# Mutating a nanobody against the GTP-binding protein EngB

The target is the probable GTP-binding protein EngB from an Acholeplasmataceae bacterium: METKFLKSVFNMKQLDPKTLPEILLVGRSNVGKSSFINALLNRKNIARTSSTPGKTISLNYFQVSDGYFLVDAPGYGYAKRSKAMQDDFLNLMNSYLSLPNRIDLVLLLIDFRVGPTEDDLVMLNYLLERKLNFQIILTKADKVKMSERVKKLRMIEEKTYGIPHIITSAETKMGYNKVNELIKELITGGQNEK

The starting binder is a nanobody (VHH) of 124 residues: QVQLQESGGGLVQAGGSLRLSCAASEHLDDFAALGWFRQAPGKEREFVAAIGVGDDKTYYADSVKGRFTISRDNAKRTQYLQMSSLKPEDTAVYYCAARRLFSTSWEPSRFRYWGQGTQVTVSS

A model of the two together, with the target as the first chain:
Amino acid sequence: METKFLKSVFNMKQLDPKTLPEILLVGRSNVGKSSFINALLNRKNIARTSSTPGKTISLNYFQVSDGYFLVDAPGYGYAKRSKAMQDDFLNLMNSYLSLPNRIDLVLLLIDFRVGPTEDDLVMLNYLLERKLNFQIILTKADKVKMSERVKKLRMIEEKTYGIPHIITSAETKMGYNKVNELIKELITGGQNEK
Amino acid sequence: QVQLQESGGGLVQAGGSLRLSCAASEHLDDFAALGWFRQAPGKEREFVAAIGVGDDKTYYADSVKGRFTISRDNAKRTQYLQMSSLKPEDTAVYYCAARRLFSTSWEPSRFRYWGQGTQVTVSS
């Protein structure tokens, strides 16, 4: 599997033509998005070449083999952003998420230990309203005690309207085969499509 | 390879009832949504009904609300479409469908897996 950083996108004028399926990663800051990317792509050093913290807001494009673009969005809910940076974030995300026929799948990362925050629910409801394809990913499963998992899952299911989720851990690689299977189906098309 | 197979179609008089079944080759919980579509001669395939796998929430086209009911049985890996108060305009080939990605759009292009179809004919 070959993965290349392509570019950082700061506004919609910088988007290249869509030549591959696009998969967008979203989640709160600290959800483990960088660890998720490394585990998904089975690489140790796919470092973000994105903006320096506190300076710029961008979408970071990676090409995964000849199969798809992985788009890494800035984490939402980062409390230390200046007002200018927060406005840039909202402009970028609203503009990108509103594009017709651009995003093929959104992976919504939610920290399993914490459960859905208010920011997660705002993003979830936005994905529902825009009728985007998405999959909820519960991250950091290795950090949740086995005795507490059933209760946590029940609470998460209530808050997320019973929408299906995949439980993952970047440390143990739990759940990544299922995520990869979903992506593979997306990029190869349906078997019985008419 | 995911396989879906419809059964239960046939000829029925107006006002009658019919139950369609769709057997899947894998557990229904591997999907995010299941649905039924139909296509009359010379028309585009249209949405009839869907059920969300996680929450079992159901959705219906306006033309069938109150007359059709979608359901599923995980143990049998089967979804059902119970059709009642059938009308001649319900005549079509009915297709079951499934997808793995969650969305609130019920367009046929959002479903990846399809059955071969079963004919339903409603006589006046």

The starting nanobody meets the target mainly through CDR3. This loop lies along target residues Leu128 to Phe134 and reaches target Leu105, Ile163 and a helix bearing Leu182 and Glu185. Binder framework residues Arg45 and Trp114 touch the target's C-terminal tail.

Structures and binding outcomes alike are in silico predictions, with nothing measured. Numbering runs sequentially along each chain rather than by an antibody scheme, and each mutation is made on, and compared with, the best design so far.

## Round 1: p.Leu101Val

The CDR3 mutation p.Leu101Val is favored by the calculation and is carried forward. Both leucine and valine sit against target Leu105, Asn133 and Leu182. Valine is shorter and branches closer to the backbone, so it may fit this largely hydrophobic patch more comfortably, although the unchanged partners do not establish a reason.

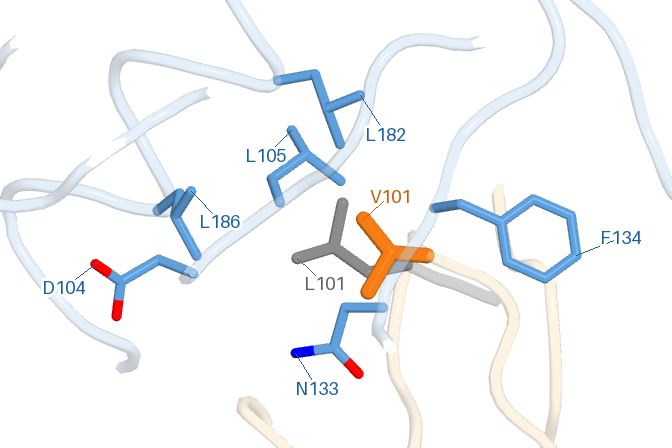
Close-up of p.Leu101Val, with the old side chain gray, the new one orange and target residues, including Leu105, Asn133 and Leu182, blue. These views use one predicted model apiece and draw its polar contacts as dashes; some don't hold up in repeat predictions, and the text doesn't count them.

## Round 2: p.Ser109Leu

With p.Ser109Leu, also in CDR3, predicted affinity is lower, so serine stays. Neither residue makes a lasting contact with the target, and the interface offers no direct explanation. One possibility is that a larger, greasy side chain disturbs the shape of the loop.

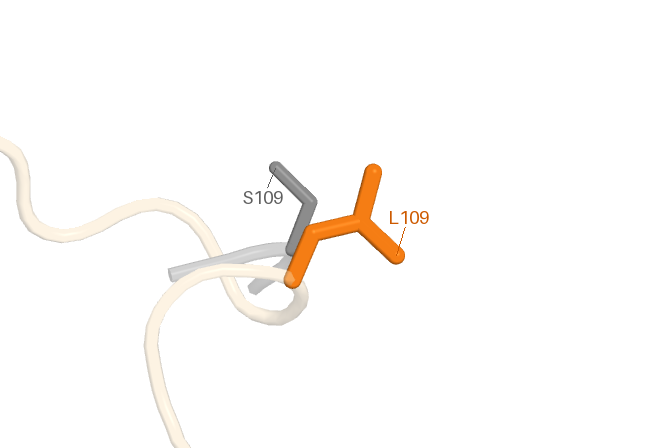
Close-up of p.Ser109Leu, with no target residue near enough to be drawn.

## Round 3: p.Arg112Ala

The design carrying p.Arg112Ala ranks far lower and is dropped. In the best design so far, this CDR3 arginine forms a salt bridge with target Glu193, whereas alanine only grazes target Gly189, Gly190 and Gln191. Binder Tyr113 gains packing against target Glu185, but binder Ser105 loses its contact with target Lys131. Removing a long, positive link to the target's tail is a plausible cause of the drop.

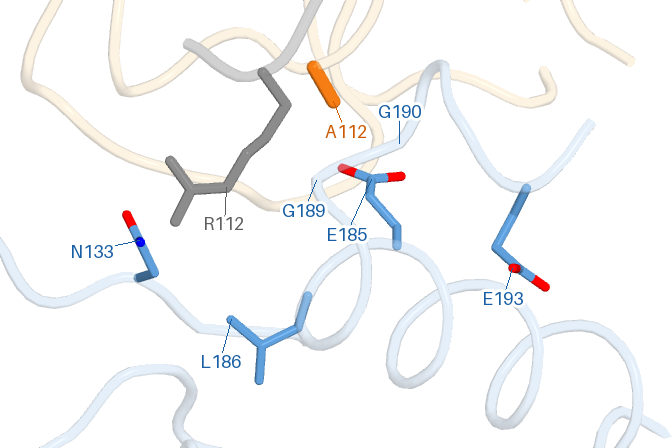
The p.Arg112Ala site, with target residues including Glu185, Gly189, Gly190 and Glu193.

## Round 4: p.Arg110Lys

In CDR3, p.Arg110Lys is predicted to be very harmful, and arginine is retained. Arginine hydrogen-bonds to target Asn133 and to the backbone of target Lys131, while lysine scarcely reaches either. Since the charge is the same, the difference probably lies in arginine's longer reach and its flat guanidinium group, which can donate hydrogen bonds in several directions.

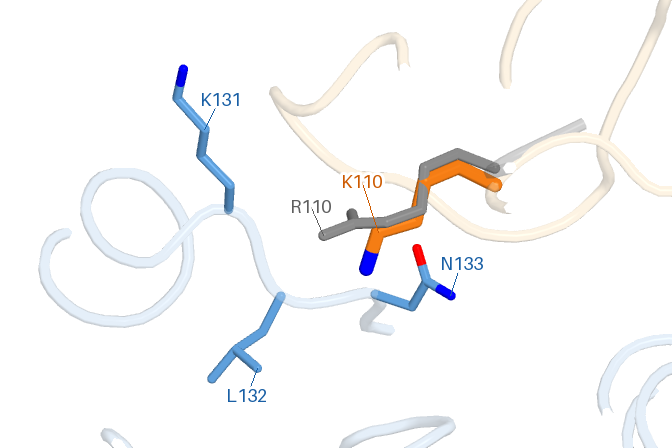
The p.Arg110Lys site beside target Lys131, Leu132 and Asn133.

## Round 5: p.Val101Gln

The mutation p.Val101Gln makes the nanobody much less likely to bind, by the model, so valine stays. Valine rests against target Leu105, Asn133 and Leu182, but the glutamine variant cannot be placed on the target with confidence. Leucine and valine are both accommodated here, which suggests that a polar amide is costly to bury beside the target's leucines.

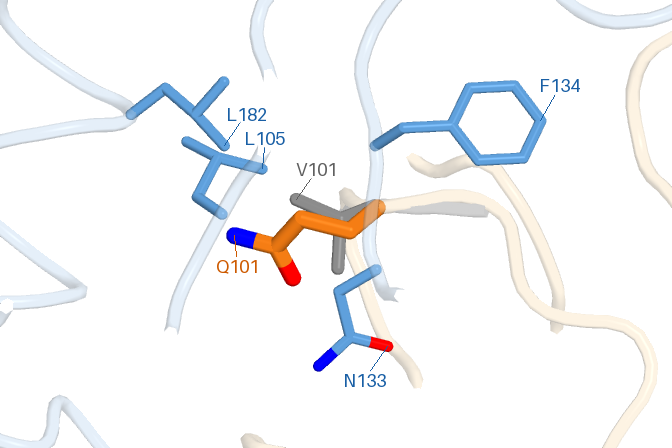
View of p.Val101Gln with target Leu105, Asn133, Phe134 and Leu182.

## Round 6: p.Phe102Ser

Predicted affinity is higher with p.Phe102Ser, which joins Val101 in the best design so far. The CDR3 phenylalanine lies against target Leu128, Phe134 and Ile163 and makes a backbone-to-backbone hydrogen bond with Phe134. Serine keeps that bond and the packing against Phe134 but gives up the other partners. Elsewhere, binder Tyr113 gains packing against target Glu185.

Losing hydrophobic contact usually carries a cost. Here the backbone pairing may matter more than the ring, and serine may let the loop settle more easily.

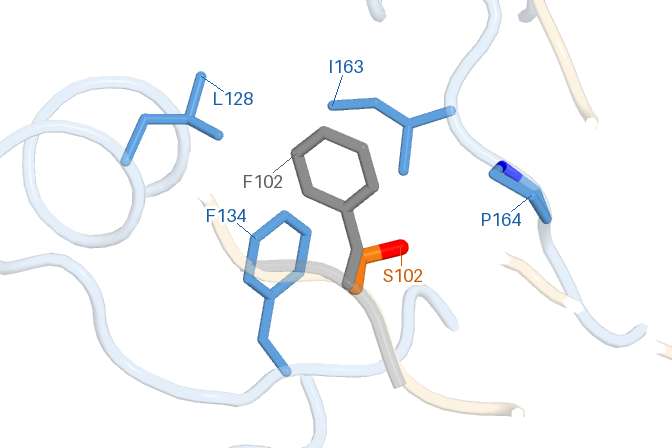
View of p.Phe102Ser with target Leu128, Phe134, Ile163 and Pro164.

## Round 7: p.Thr104Gly

The calculation disfavors p.Thr104Gly, and it is not kept. This CDR3 threonine leans on target Leu128 and hydrogen-bonds to its backbone, while glycine only brushes target Leu128, Lys131 and Leu132. The bond from binder Arg110 to target Asn133 also goes, as does the packing of binder Tyr113 against target Glu185. Glycine probably both removes an anchor and loosens the loop.

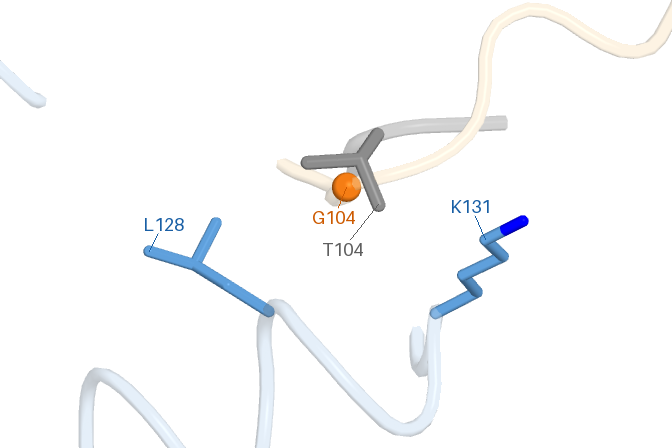
The p.Thr104Gly site next to target Leu128 and Lys131.

## Round 8: p.Arg100Tyr

With p.Arg100Tyr the design ranks much lower, so CDR3 keeps its arginine. That side chain lies against target Leu182, and in the starting complex it also forms a salt bridge with target Glu185. The tyrosine variant has no reliable modelled placement, so its contacts are unknown. A rigid, neutral ring may be a poor substitute for a flexible cation beside this helix.

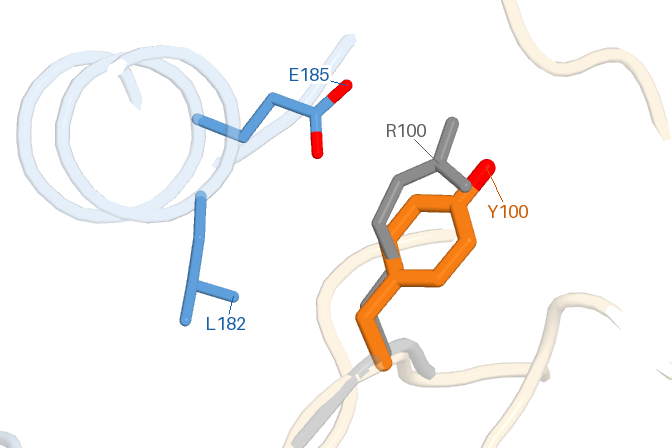
Close-up of p.Arg100Tyr with target Leu182 and Glu185.

## Round 9: p.Ser102Leu

The mutation p.Ser102Leu is strongly disfavored by the calculation and is discarded. Serine touches target Phe134 and pairs with its backbone, whereas leucine yields no trustworthy arrangement of the complex. Size alone cannot be the reason, since the larger phenylalanine keeps the backbone bond. Leucine's branched shape might interfere where a flat ring does not, but that is conjecture.

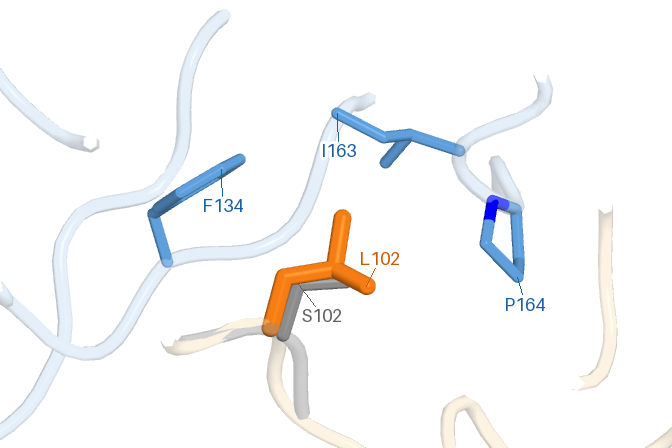
Close-up of p.Ser102Leu with target Phe134, Ile163 and Pro164.

## Round 10: p.Ser103Asn

Predicted affinity falls with p.Ser103Asn in CDR3, and serine remains. Asparagine preserves serine's hydrogen bond to the backbone of target Lys131, adds packing against that residue and bonds to target Asn133. However, binder Arg110 loses its own bond to Asn133, and binder Tyr113 loses its packing against target Glu185. The new amide may compete with Arg110, so that a local gain costs a more useful interaction.

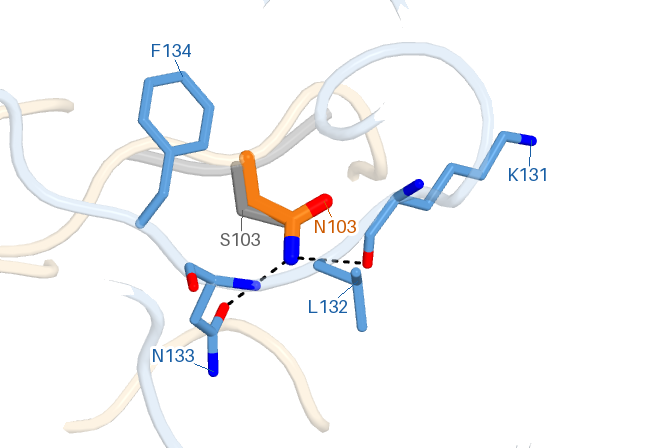
The p.Ser103Asn site with target Lys131, Leu132, Asn133 and Phe134.

## Round 11: p.Thr104Ser

The mutation p.Thr104Ser is predicted to be harmless but no real improvement, so threonine stays. Serine reproduces both the packing against target Leu128 and the hydrogen bond to its backbone. Binder Ser103 loses its bond to target Lys131 and binder Tyr113 its packing against target Glu185, with little net effect. Together with the glycine result, this suggests that the hydroxyl matters more than threonine's methyl group.

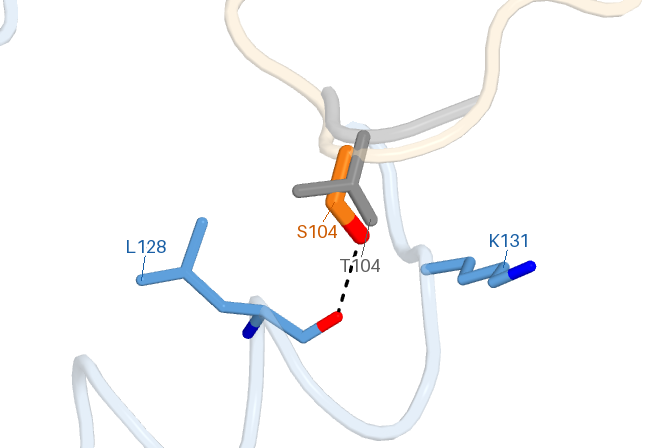
View of p.Thr104Ser beside target Leu128 and Lys131.

## Round 12: p.Arg110Lys

Tried on the design that now contains Ser102, p.Arg110Lys again ranks far lower and is rejected. Lysine keeps the hydrogen bond to the backbone of target Lys131 this time, but lacks arginine's bond and packing with target Asn133. A new backbone-to-backbone bond between binder Arg112 and target Asn192 does not compensate. The position seems to need a side chain that spans both target Lys131 and Asn133.

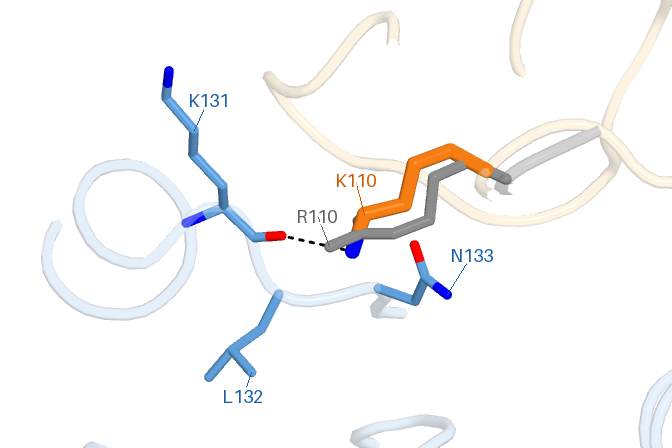
View of p.Arg110Lys with target Lys131, Leu132 and Asn133.

## Round 13: p.Tyr113Trp

Predicted affinity is about the same with p.Tyr113Trp, at the end of CDR3, and the mutation is not adopted. Tyrosine hydrogen-bonds to target Glu185 and lies against both it and target Gln191. Tryptophan retains only the packing against Glu185. The hydrogen bond therefore looks dispensable, at least when another aromatic ring covers the spot.

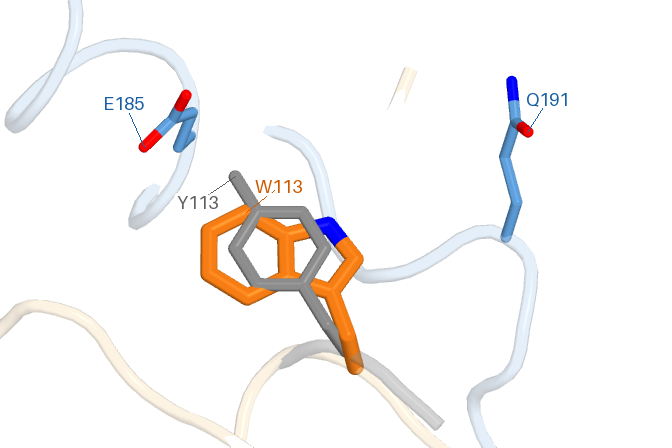
The p.Tyr113Trp site with target Glu185 and Gln191.

## Round 14: p.Ala32Leu

In CDR1, p.Ala32Leu is predicted to be severely harmful, so alanine is kept. Alanine makes only glancing contact with target Pro164, and the leucine variant finds no convincing position on the target. There may be too little room for the larger side chain, either at the interface or among the nanobody's own loops.

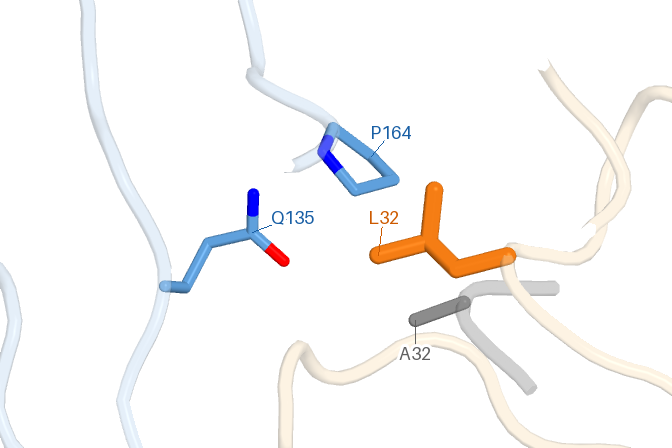
Close-up of p.Ala32Leu with target Gln135 and Pro164.

## Round 15: p.Asp55Asn

The CDR2 mutation p.Asp55Asn makes binding more likely, by the model, and enters the best design so far. Aspartate hardly touches target Tyr161 and Gly162, whereas asparagine hydrogen-bonds to the Tyr161 backbone and settles against Gly162. The side chains are similar in size, but the neutral amide can donate a hydrogen bond to a backbone carbonyl, which a carboxylate cannot. That is a likely source of the gain.

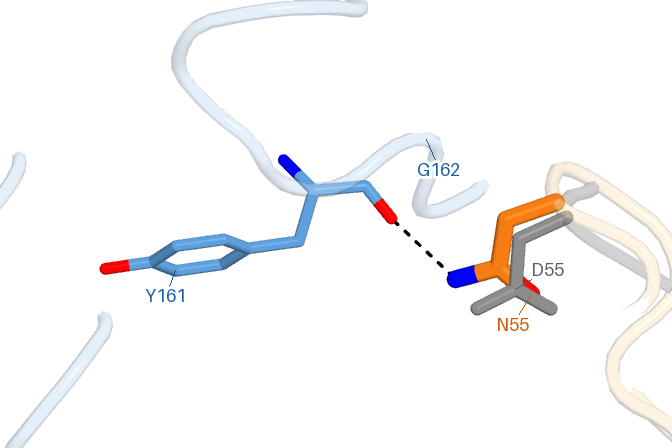
The p.Asp55Asn site beside target Tyr161 and Gly162.

## Round 16: p.Gly54Tyr

The design with p.Gly54Tyr in CDR2 ranks lower and is set aside. Glycine only skims target Gly162 and Pro164. Tyrosine makes fuller contact with Pro164, but neighboring binder Asn55 loses its packing against target Gly162. The ring may displace the loop, or the turn may depend on backbone angles that come easily only to glycine.

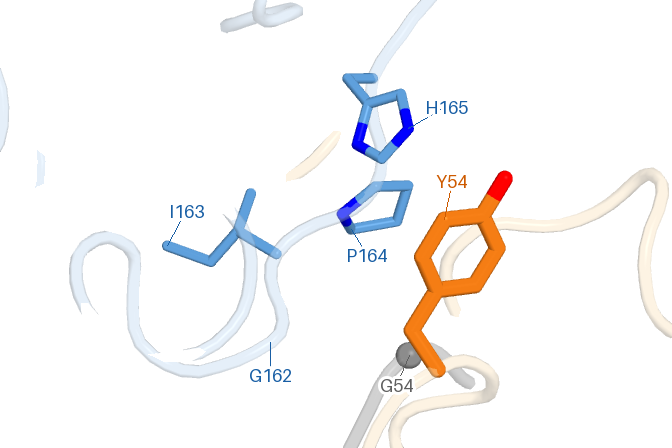
View of p.Gly54Tyr with target Gly162, Ile163, Pro164 and His165.

## The final design and what the target wants

The best design overall carries p.Asp55Asn + p.Leu101Val + p.Phe102Ser: QVQLQESGGGLVQAGGSLRLSCAASEHLDDFAALGWFRQAPGKEREFVAAIGVGNDKTYYADSVKGRFTISRDNAKRTQYLQMSSLKPEDTAVYYCAARRVSSTSWEPSRFRYWGQGTQVTVSS

Its predicted affinity is far higher than that of the starting nanobody, and its interface is modelled with confidence.

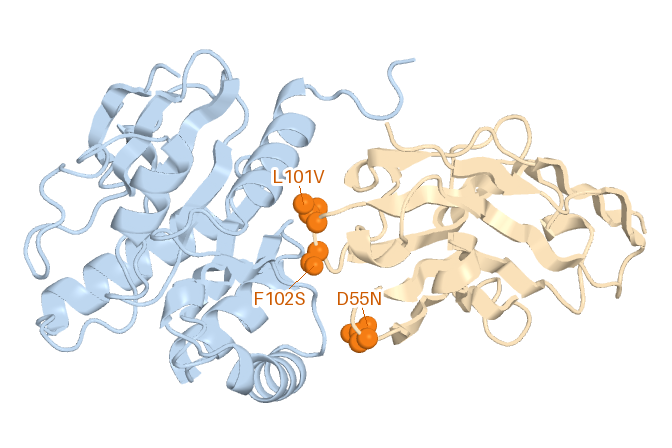
The whole final complex, with the target pale blue, the binder pale orange and the side chains changed by p.Asp55Asn + p.Leu101Val + p.Phe102Ser as orange spheres.

The predictions favor a binder that hydrogen-bonds to this target's exposed backbone. In CDR3, binder Ser102 pairs with target Phe134, binder Ser103 and Arg110 bond to target Lys131, and binder Thr104 bonds to target Leu128. Among the residues tried, serine is preferred at 102 and 103, either small hydroxyl residue serves at 104, and 110 calls for arginine, which also reaches target Asn133. From CDR2, a neutral amide at 55 extends the pattern to target Tyr161.

Around these bonds, the calculation prefers a compact hydrophobic residue at binder position 101, facing target Leu105 and Leu182. It favors arginine at 100 and accepts either tyrosine or tryptophan at 113, both positions lying against target Glu185. Binder Arg112 also looks worth keeping, although its salt bridge is not a steady feature of the final complex.

The changes to avoid in the binder, by these predictions, are added bulk at 32 or 54, leucine at 102 or 109, tyrosine at 100, glutamine at 101, asparagine at 103, glycine at 104, lysine at 110 and alanine at 112. A new contact is best judged together with what its neighbors lose.